# Substitutions in a helical minibinder against a Streptomyces STAS domain protein

The starting design is a 67-residue minibinder that lays two helices across a STAS domain-containing protein from Streptomyces. All structures described here are computed models of the complex, and the binding outcomes are predictions drawn from them, not measurements.

Target sequence: MFEDSGVFCEIEVRRSGAMTVAVLRGELDLSAAHQVGPVLVRLVDGPGTDLVLDLRQVSFLDCGGIGMLCRVRNQALARQGRLRLVVDSPFLLRTLRVLGLEGPLGVMPGLDRDPARASAEASG

Starting design: PKSLLKAEIFKEMLKFGDISAKAFKEEKEKAKKEGNKEEVREVIRNVKIYGREKTQIFIKIMEKVNA

Backbone model:
Amino acid sequence: MFEDSGVFCEIEVRRSGAMTVAVLRGELDLSAAHQVGPVLVRLVDGPGTDLVLDLRQVSFLDCGGIGMLCRVRNQALARQGRLRLVVDSPFLLRTLRVLGLEGPLGVMPGLDRDPARASAEASG
Amino acid sequence: PKSLLKAEIFKEMLKFGDISAKAFKEEKEKAKKEGNKEEVREVIRNVKIYGREKTQIFIKIMEKVNA
């Protein structure tokens, strides 16, 4: 039974070996953090969980959503796991960069977002 | 040192997000229980504005620390 919140952030979870991928869609704000946060924390409650959050379909992020991401990271680390983010939105990336959160939140610098690496590969 | 200050800002953001999400849920449920649909709509609007404004404040603080 779901509750009427007026704001939704959808989540789809897939497992691949030891890695868990959660795809989020919508707005990751104060309201969504309340809905989605407990689900994500439970995903990393097991020891050694390697969680990847795919935020490519997330259109908005505020301090509530950021706080939720930080809580998930802290839980993962407490259980000897880790959190990484897949982000390709220039707006979200700039927000995380200015806040100094790219490193702490495990924003993947590689195949899908690293301009220096992507540029080097393109000119190859 | 900048690393300790950034860690404190990070902790404040965590606290703010958790406290604000709980307060929002409580205000929304109170308005719903009273049957006031316009108040529910206003609570939702206010939380979005508040979240955006607080995010900008944390951004400005971090920009100053990074300078």

On the binder's first helix, F10, M13 and F16 cover a hydrophobic patch formed by target C63, I66, C70, L99 and L101, while S20, F24 and K25 meet target L30, S31 and H34. On the second helix, K48 pairs with target E27 and D29, T55 rests on target D62, and I59 and M62 cover target V98 and L99. Each design is made from, and compared with, the current lead, meaning the best design so far.

## D18E and E63Y

Carrying D to E at position 18 and E to Y at position 63, the modeled complex appears less stable than the starting one. Originally, D18 forms a salt bridge with target R71, and E63 lies against target V98. The variant cannot be placed reliably, so its contacts offer no explanation.

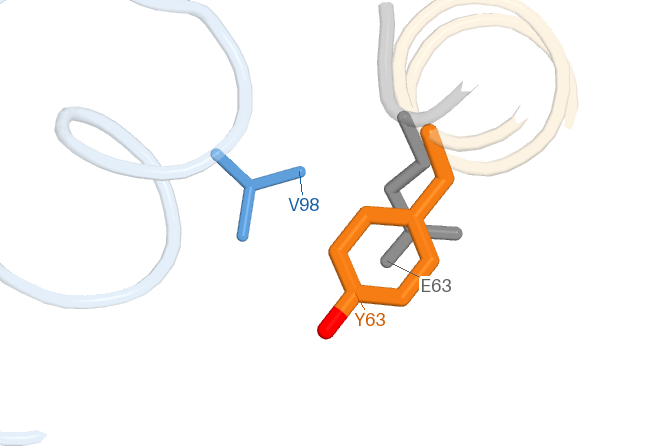
E63Y beside target V98, with the old side chain gray, the new one orange and target residues blue. Each close-up shows one of several predicted models, with close polar atoms joined by dashes; the text follows the consensus of the predictions, so the two can differ.

## M62L and E63R

According to the prediction, the design with M to L at position 62 and E to R at position 63 binds worse than the current lead. Both original residues touch target V98, and M62 also reaches target L99. The new arrangement is uncertain, and either the branched leucine or the charge reversal could be responsible.

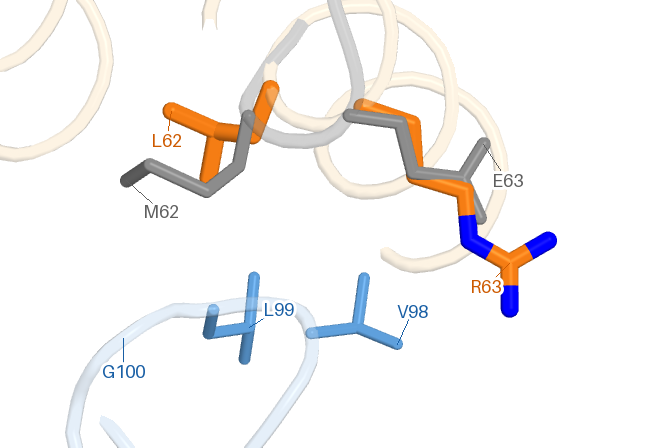
M62L and E63R near target V98, L99 and G100.

## K25L, T55D and N66F

With K to L at position 25, T to D at position 55 and N to F at position 66, predicted binding trails the current lead by far. The original residues hydrogen-bond to target H34 and the backbones of target C63 and V98, respectively. No dependable pose emerges, but leucine and phenylalanine side chains cannot make such bonds, and aspartate may be repelled by target D62.

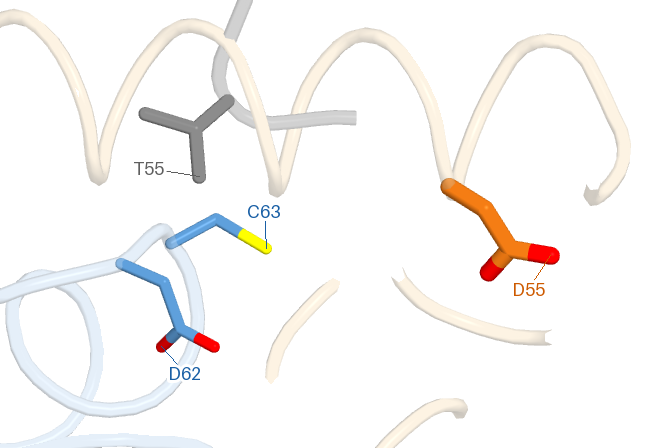
T55D laid onto the earlier pose, beside target D62 and C63.

## F24H and T55Y

Modeled here are F to H at position 24 and T to Y at position 55, and they appear to impair binding severely. In the current lead, F24 rests on target S31, and T55 sits close against target D62 and C63. Tyrosine may be too large for that space, although the variant's placement is unresolved and neither substitution is tested alone.

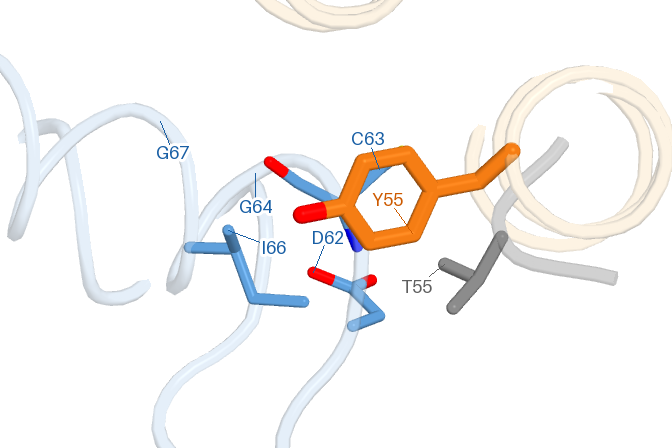
T55Y superimposed on the earlier pose, near target D62, C63 and G64.

## A21G and I59L

Modeling suggests that, with A to G at position 21 and I to L at position 59, the binder gains affinity. L59 keeps the isoleucine's contacts with target V98 and L99 and adds target T95, so leucine's shape may suit this helical surface better. Position 21 loses a marginal contact with target H34, and K48 loses its salt bridge to target D29. Both substitutions are carried forward, their separate contributions unknown.

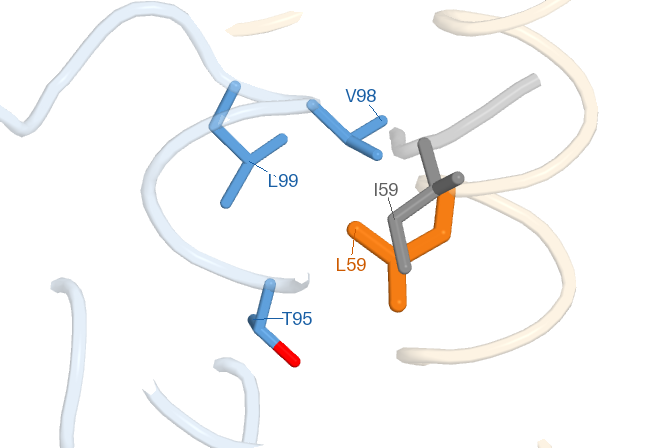
I59L beside target T95, V98 and L99.

## D18S and R52F

For D to S at position 18 and R to F at position 52, predicted affinity is sharply diminished. In the current lead, D18 only grazes target R71, while R52 lies against target F60. An aromatic pairing with F60 is chemically plausible, but the model finds no trustworthy pose, leaving the loss unexplained.

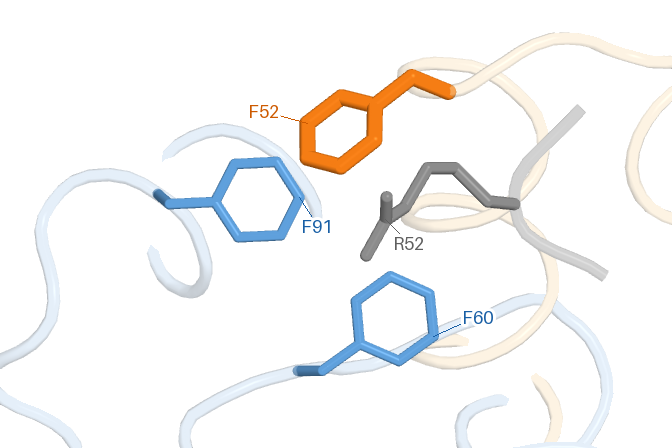
R52F laid onto the earlier pose, with target F60 and F91.

## D18N, G51N and L59I

Carrying D to N at position 18, G to N at position 51 and L to I at position 59, the modeled complex appears less stable than the current lead. N18 makes no lasting contact, N51 settles against target C63, and S20 leaves target L30. The restored isoleucine touches target T95 but not V98 or L99, consistent with leucine being better able to span all three.

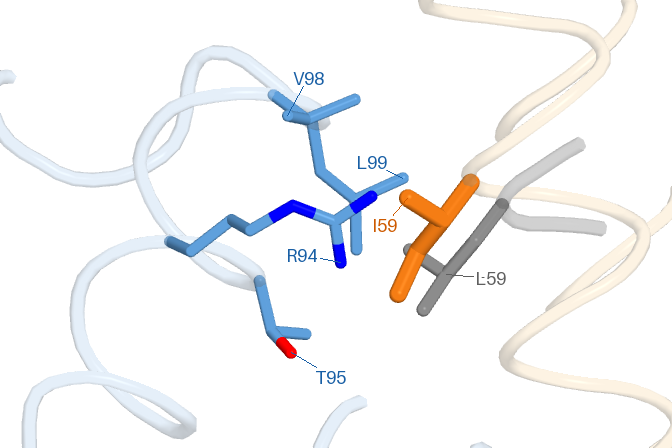
L59I with target R94, T95, V98 and L99.

## M13F and K48R

The design with M to F at position 13 and K to R at position 48 is predicted to bind worse than the current lead. F13 meets target C63, I66 and L99, just as methionine does. R48 keeps the salt bridge to target E27 but loses lysine's packing against it. A rigid ring may fit the hydrophobic patch less well, though the similar contacts settle little.

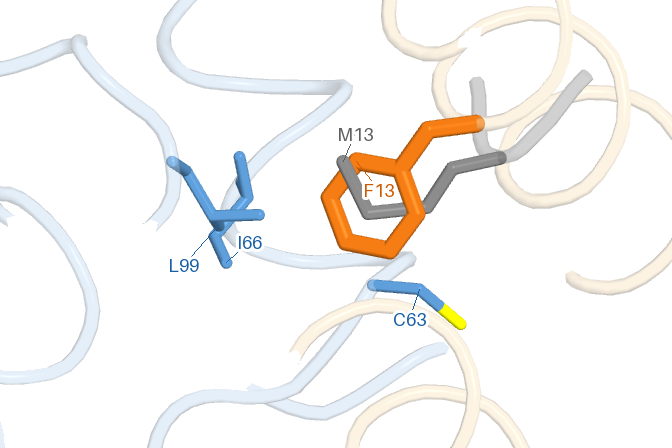
M13F against target C63, I66 and L99.

## K25L, V40Y and G51R

With K to L at position 25, V to Y at position 40 and G to R at position 51, computed binding falls behind the current lead. Y40 reaches target F2, R51 forms a salt bridge with target D62, and position 25 trades target H34 for L30. The binder also shifts and S20 loses target L30, suggesting that the new contacts come at the expense of the existing fit.

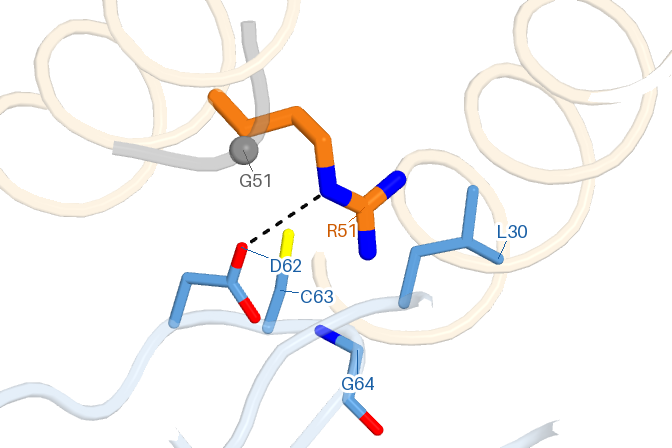
G51R among target L30, D62, C63 and G64.

## V47Y

The substitution modeled here is V to Y at position 47, and it appears to enhance binding. Valine rests on target L30 and S31, whereas tyrosine only brushes L30. The benefit may be indirect: F24 moves from target L30 to S31 and H34, and K48 regains its salt bridge with target D29 while packing less against E27. Y47 joins the current lead.

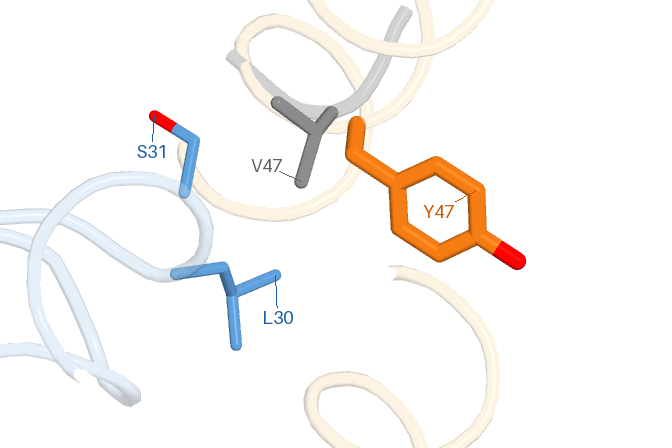
V47Y beside target L30 and S31.

## M13W and F24Y

Modeling suggests that, with M to W at position 13 and F to Y at position 24, the binder loses much of its affinity. W13 retains target C63, I66 and L99, and Y24 adds target L30, but the pose shifts. Despite new contacts with target C70 and R71, the larger side chains may push the first helix out of its preferred seat.

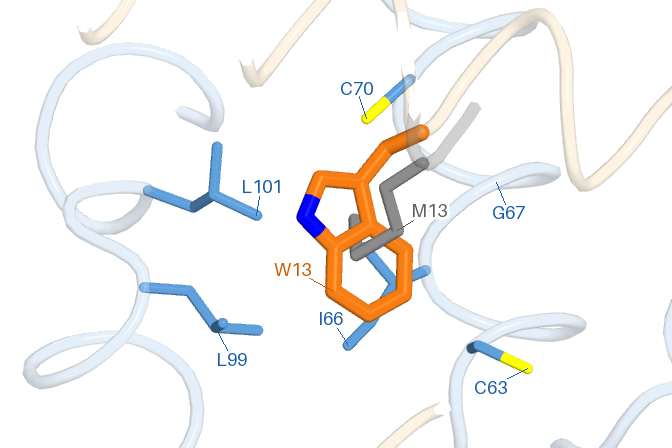
M13W near target C63, I66 and L99, with the old binder laid onto the new pose.

## G17A and I61A

For G to A at position 17 and I to A at position 61, predicted affinity is improved over the current lead. Glycine scarcely reaches target L30 and C63, while alanine's methyl group sits against C63. Position 61 has no persistent target contact in either form. Filling a small gap and steadying the first helix are plausible reasons, though neither substitution is isolated. Both are kept.

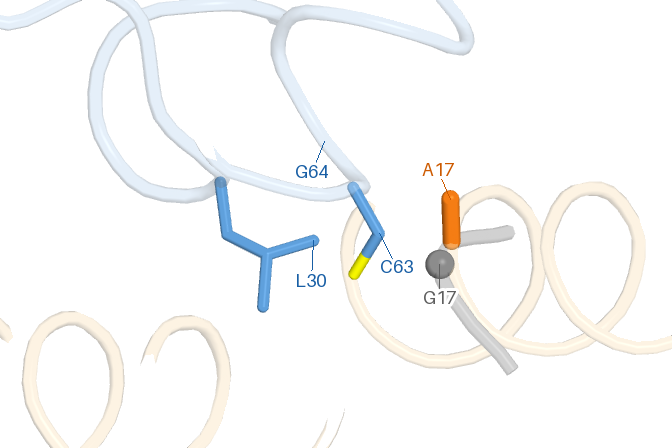
G17A near target L30, C63 and G64.

## K22L and V40T

Carrying K to L at position 22 and V to T at position 40, the modeled complex appears about as stable as the current lead. Position 22 gives up a faint contact with target H34, and position 40 engages the target in neither form. Both seem peripheral, and although D18 gains a salt bridge with target R71, neither substitution is kept.

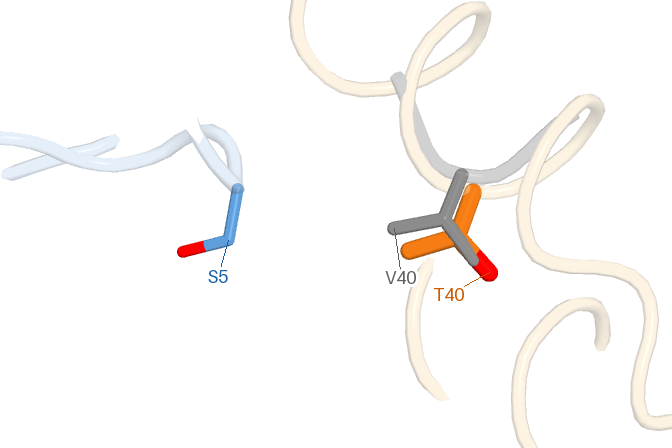
V40T with target S5.

## A17G, S20M and E63M

According to the prediction, the design with A to G at position 17, S to M at position 20 and E to M at position 63 binds worse than the current lead. G17 gives up the packing against target C63, while M20 stays on target L30. M63 still touches target V98 but cannot replace glutamate's salt bridge with target R94. Either loss could outweigh a new bridge between K28 and target D4.

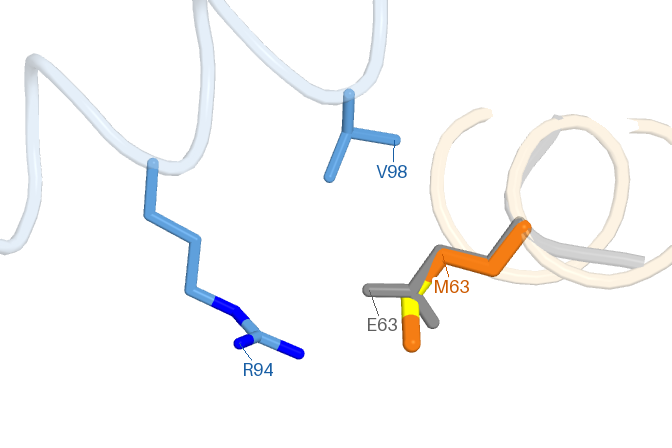
E63M beside target R94 and V98.

## A17L and K32Y

With A to L at position 17 and K to Y at position 32, predicted binding resembles that of the current lead. L17 exchanges target C63 for G67 and R71, and Y32 replaces a salt bridge to target E3 with packing against target M1 and F2. Binder K6 and I9 gain contacts as S20 loses one. These trades may cancel, and the current lead stands.

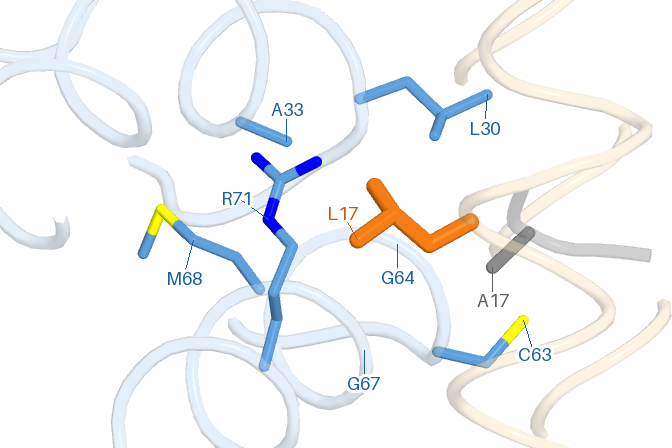
A17L among target L30, C63, G67 and R71.

## I44W and Y47I

Modeled together, I to W at position 44 and Y to I at position 47 appear to impair binding greatly. The original residues only skim the target, whereas both replacements press on target S31, and I47 also on L30. F24 slips from target S31 to L30, and K48 loses target D29. This largely reverses the rearrangement seen with Y47, suggesting that crowding near S31 is costly.

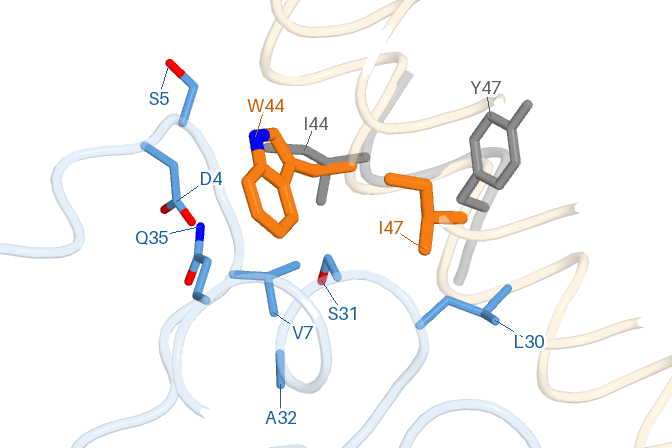
I44W and Y47I near target V7, L30 and S31.

## M62K

Modeling suggests that M to K at position 62 causes a large loss of affinity. Methionine covers target V98 and L99, while lysine keeps V98 and hydrogen-bonds to its backbone but loses L99. The new bond probably cannot repay the cost of placing a charge on this hydrophobic surface.

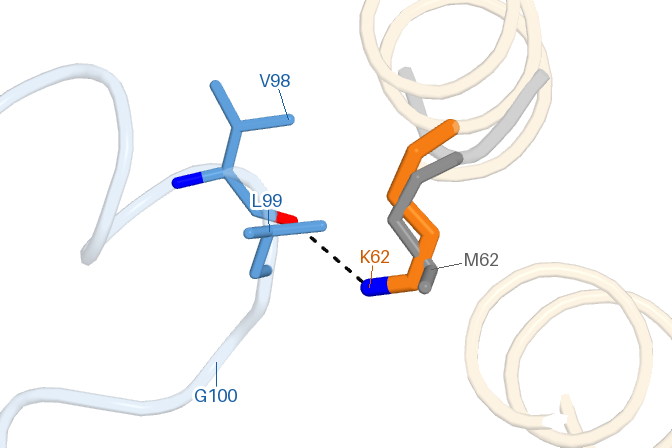
M62K beside target V98, L99 and G100.

## F10L, S20A and Q56A

For F to L at position 10, S to A at position 20 and Q to A at position 56, predicted affinity is improved over the current lead. L10 and A20 keep their respective partners, target L101 and L30, and position 56 remains without a stable contact. Elsewhere, L14 gains target C70 and R41 gains target S5. Closer seating or alanine's preference for helices may contribute, and all three substitutions are kept.

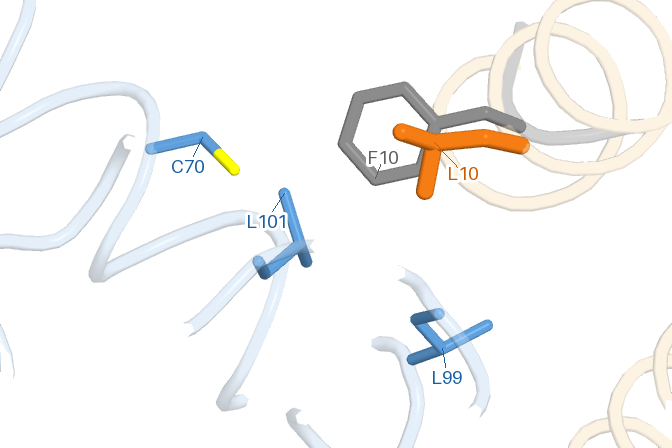
F10L near target C70, L99 and L101.

## The resulting design and what the target favors

This last design is the best overall and is predicted to bind far better than the start, with a confidently modeled interface. It differs from the start in carrying L10, A17, A20, G21, Y47, A56, L59 and A61.

Final design: PKSLLKAEILKEMLKFADIAGKAFKEEKEKAKKEGNKEEVREVIRNYKIYGREKTAIFLKAMEKVNA

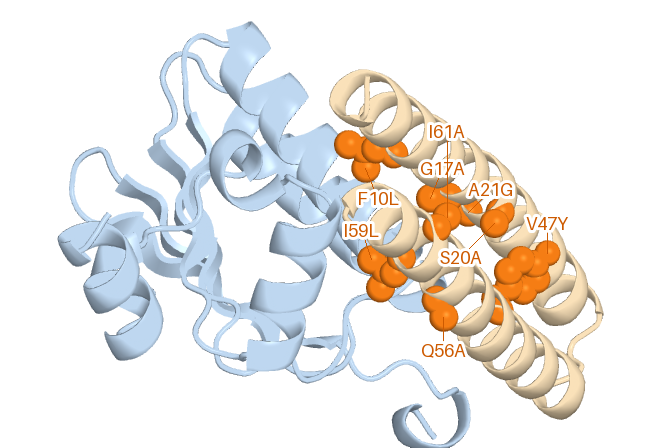
The final complex, with the target pale blue, the binder pale orange and side chains that differ from the start as orange spheres.

The predictions favor aliphatic side chains over the target's hydrophobic surface: L10 on L101, M13 on C63, I66 and L99, L14 on C70, and L59 and M62 on V98 and L99. Alanine suffices at binder positions 17 and 20, facing target C63 and L30. Aromatic residues suit particular places, with F16 on target C63, F24 on target S31 and H34, and Y47 lying lightly beside target L30. The favored polar anchors are K48 with target E27 and D29, R52 against target F60, T55 at the backbone of target C63, and E63 with target R94.

The predictions most clearly disfavor lysine at position 62. Less certainly, because these substitutions come in combinations, they argue against aromatic rings at position 13, an acidic or bulky residue at position 55, replacing E63, and crowding target S31 from positions 44 and 47. Added contacts do not by themselves improve predicted binding, particularly when the binder shifts to make them.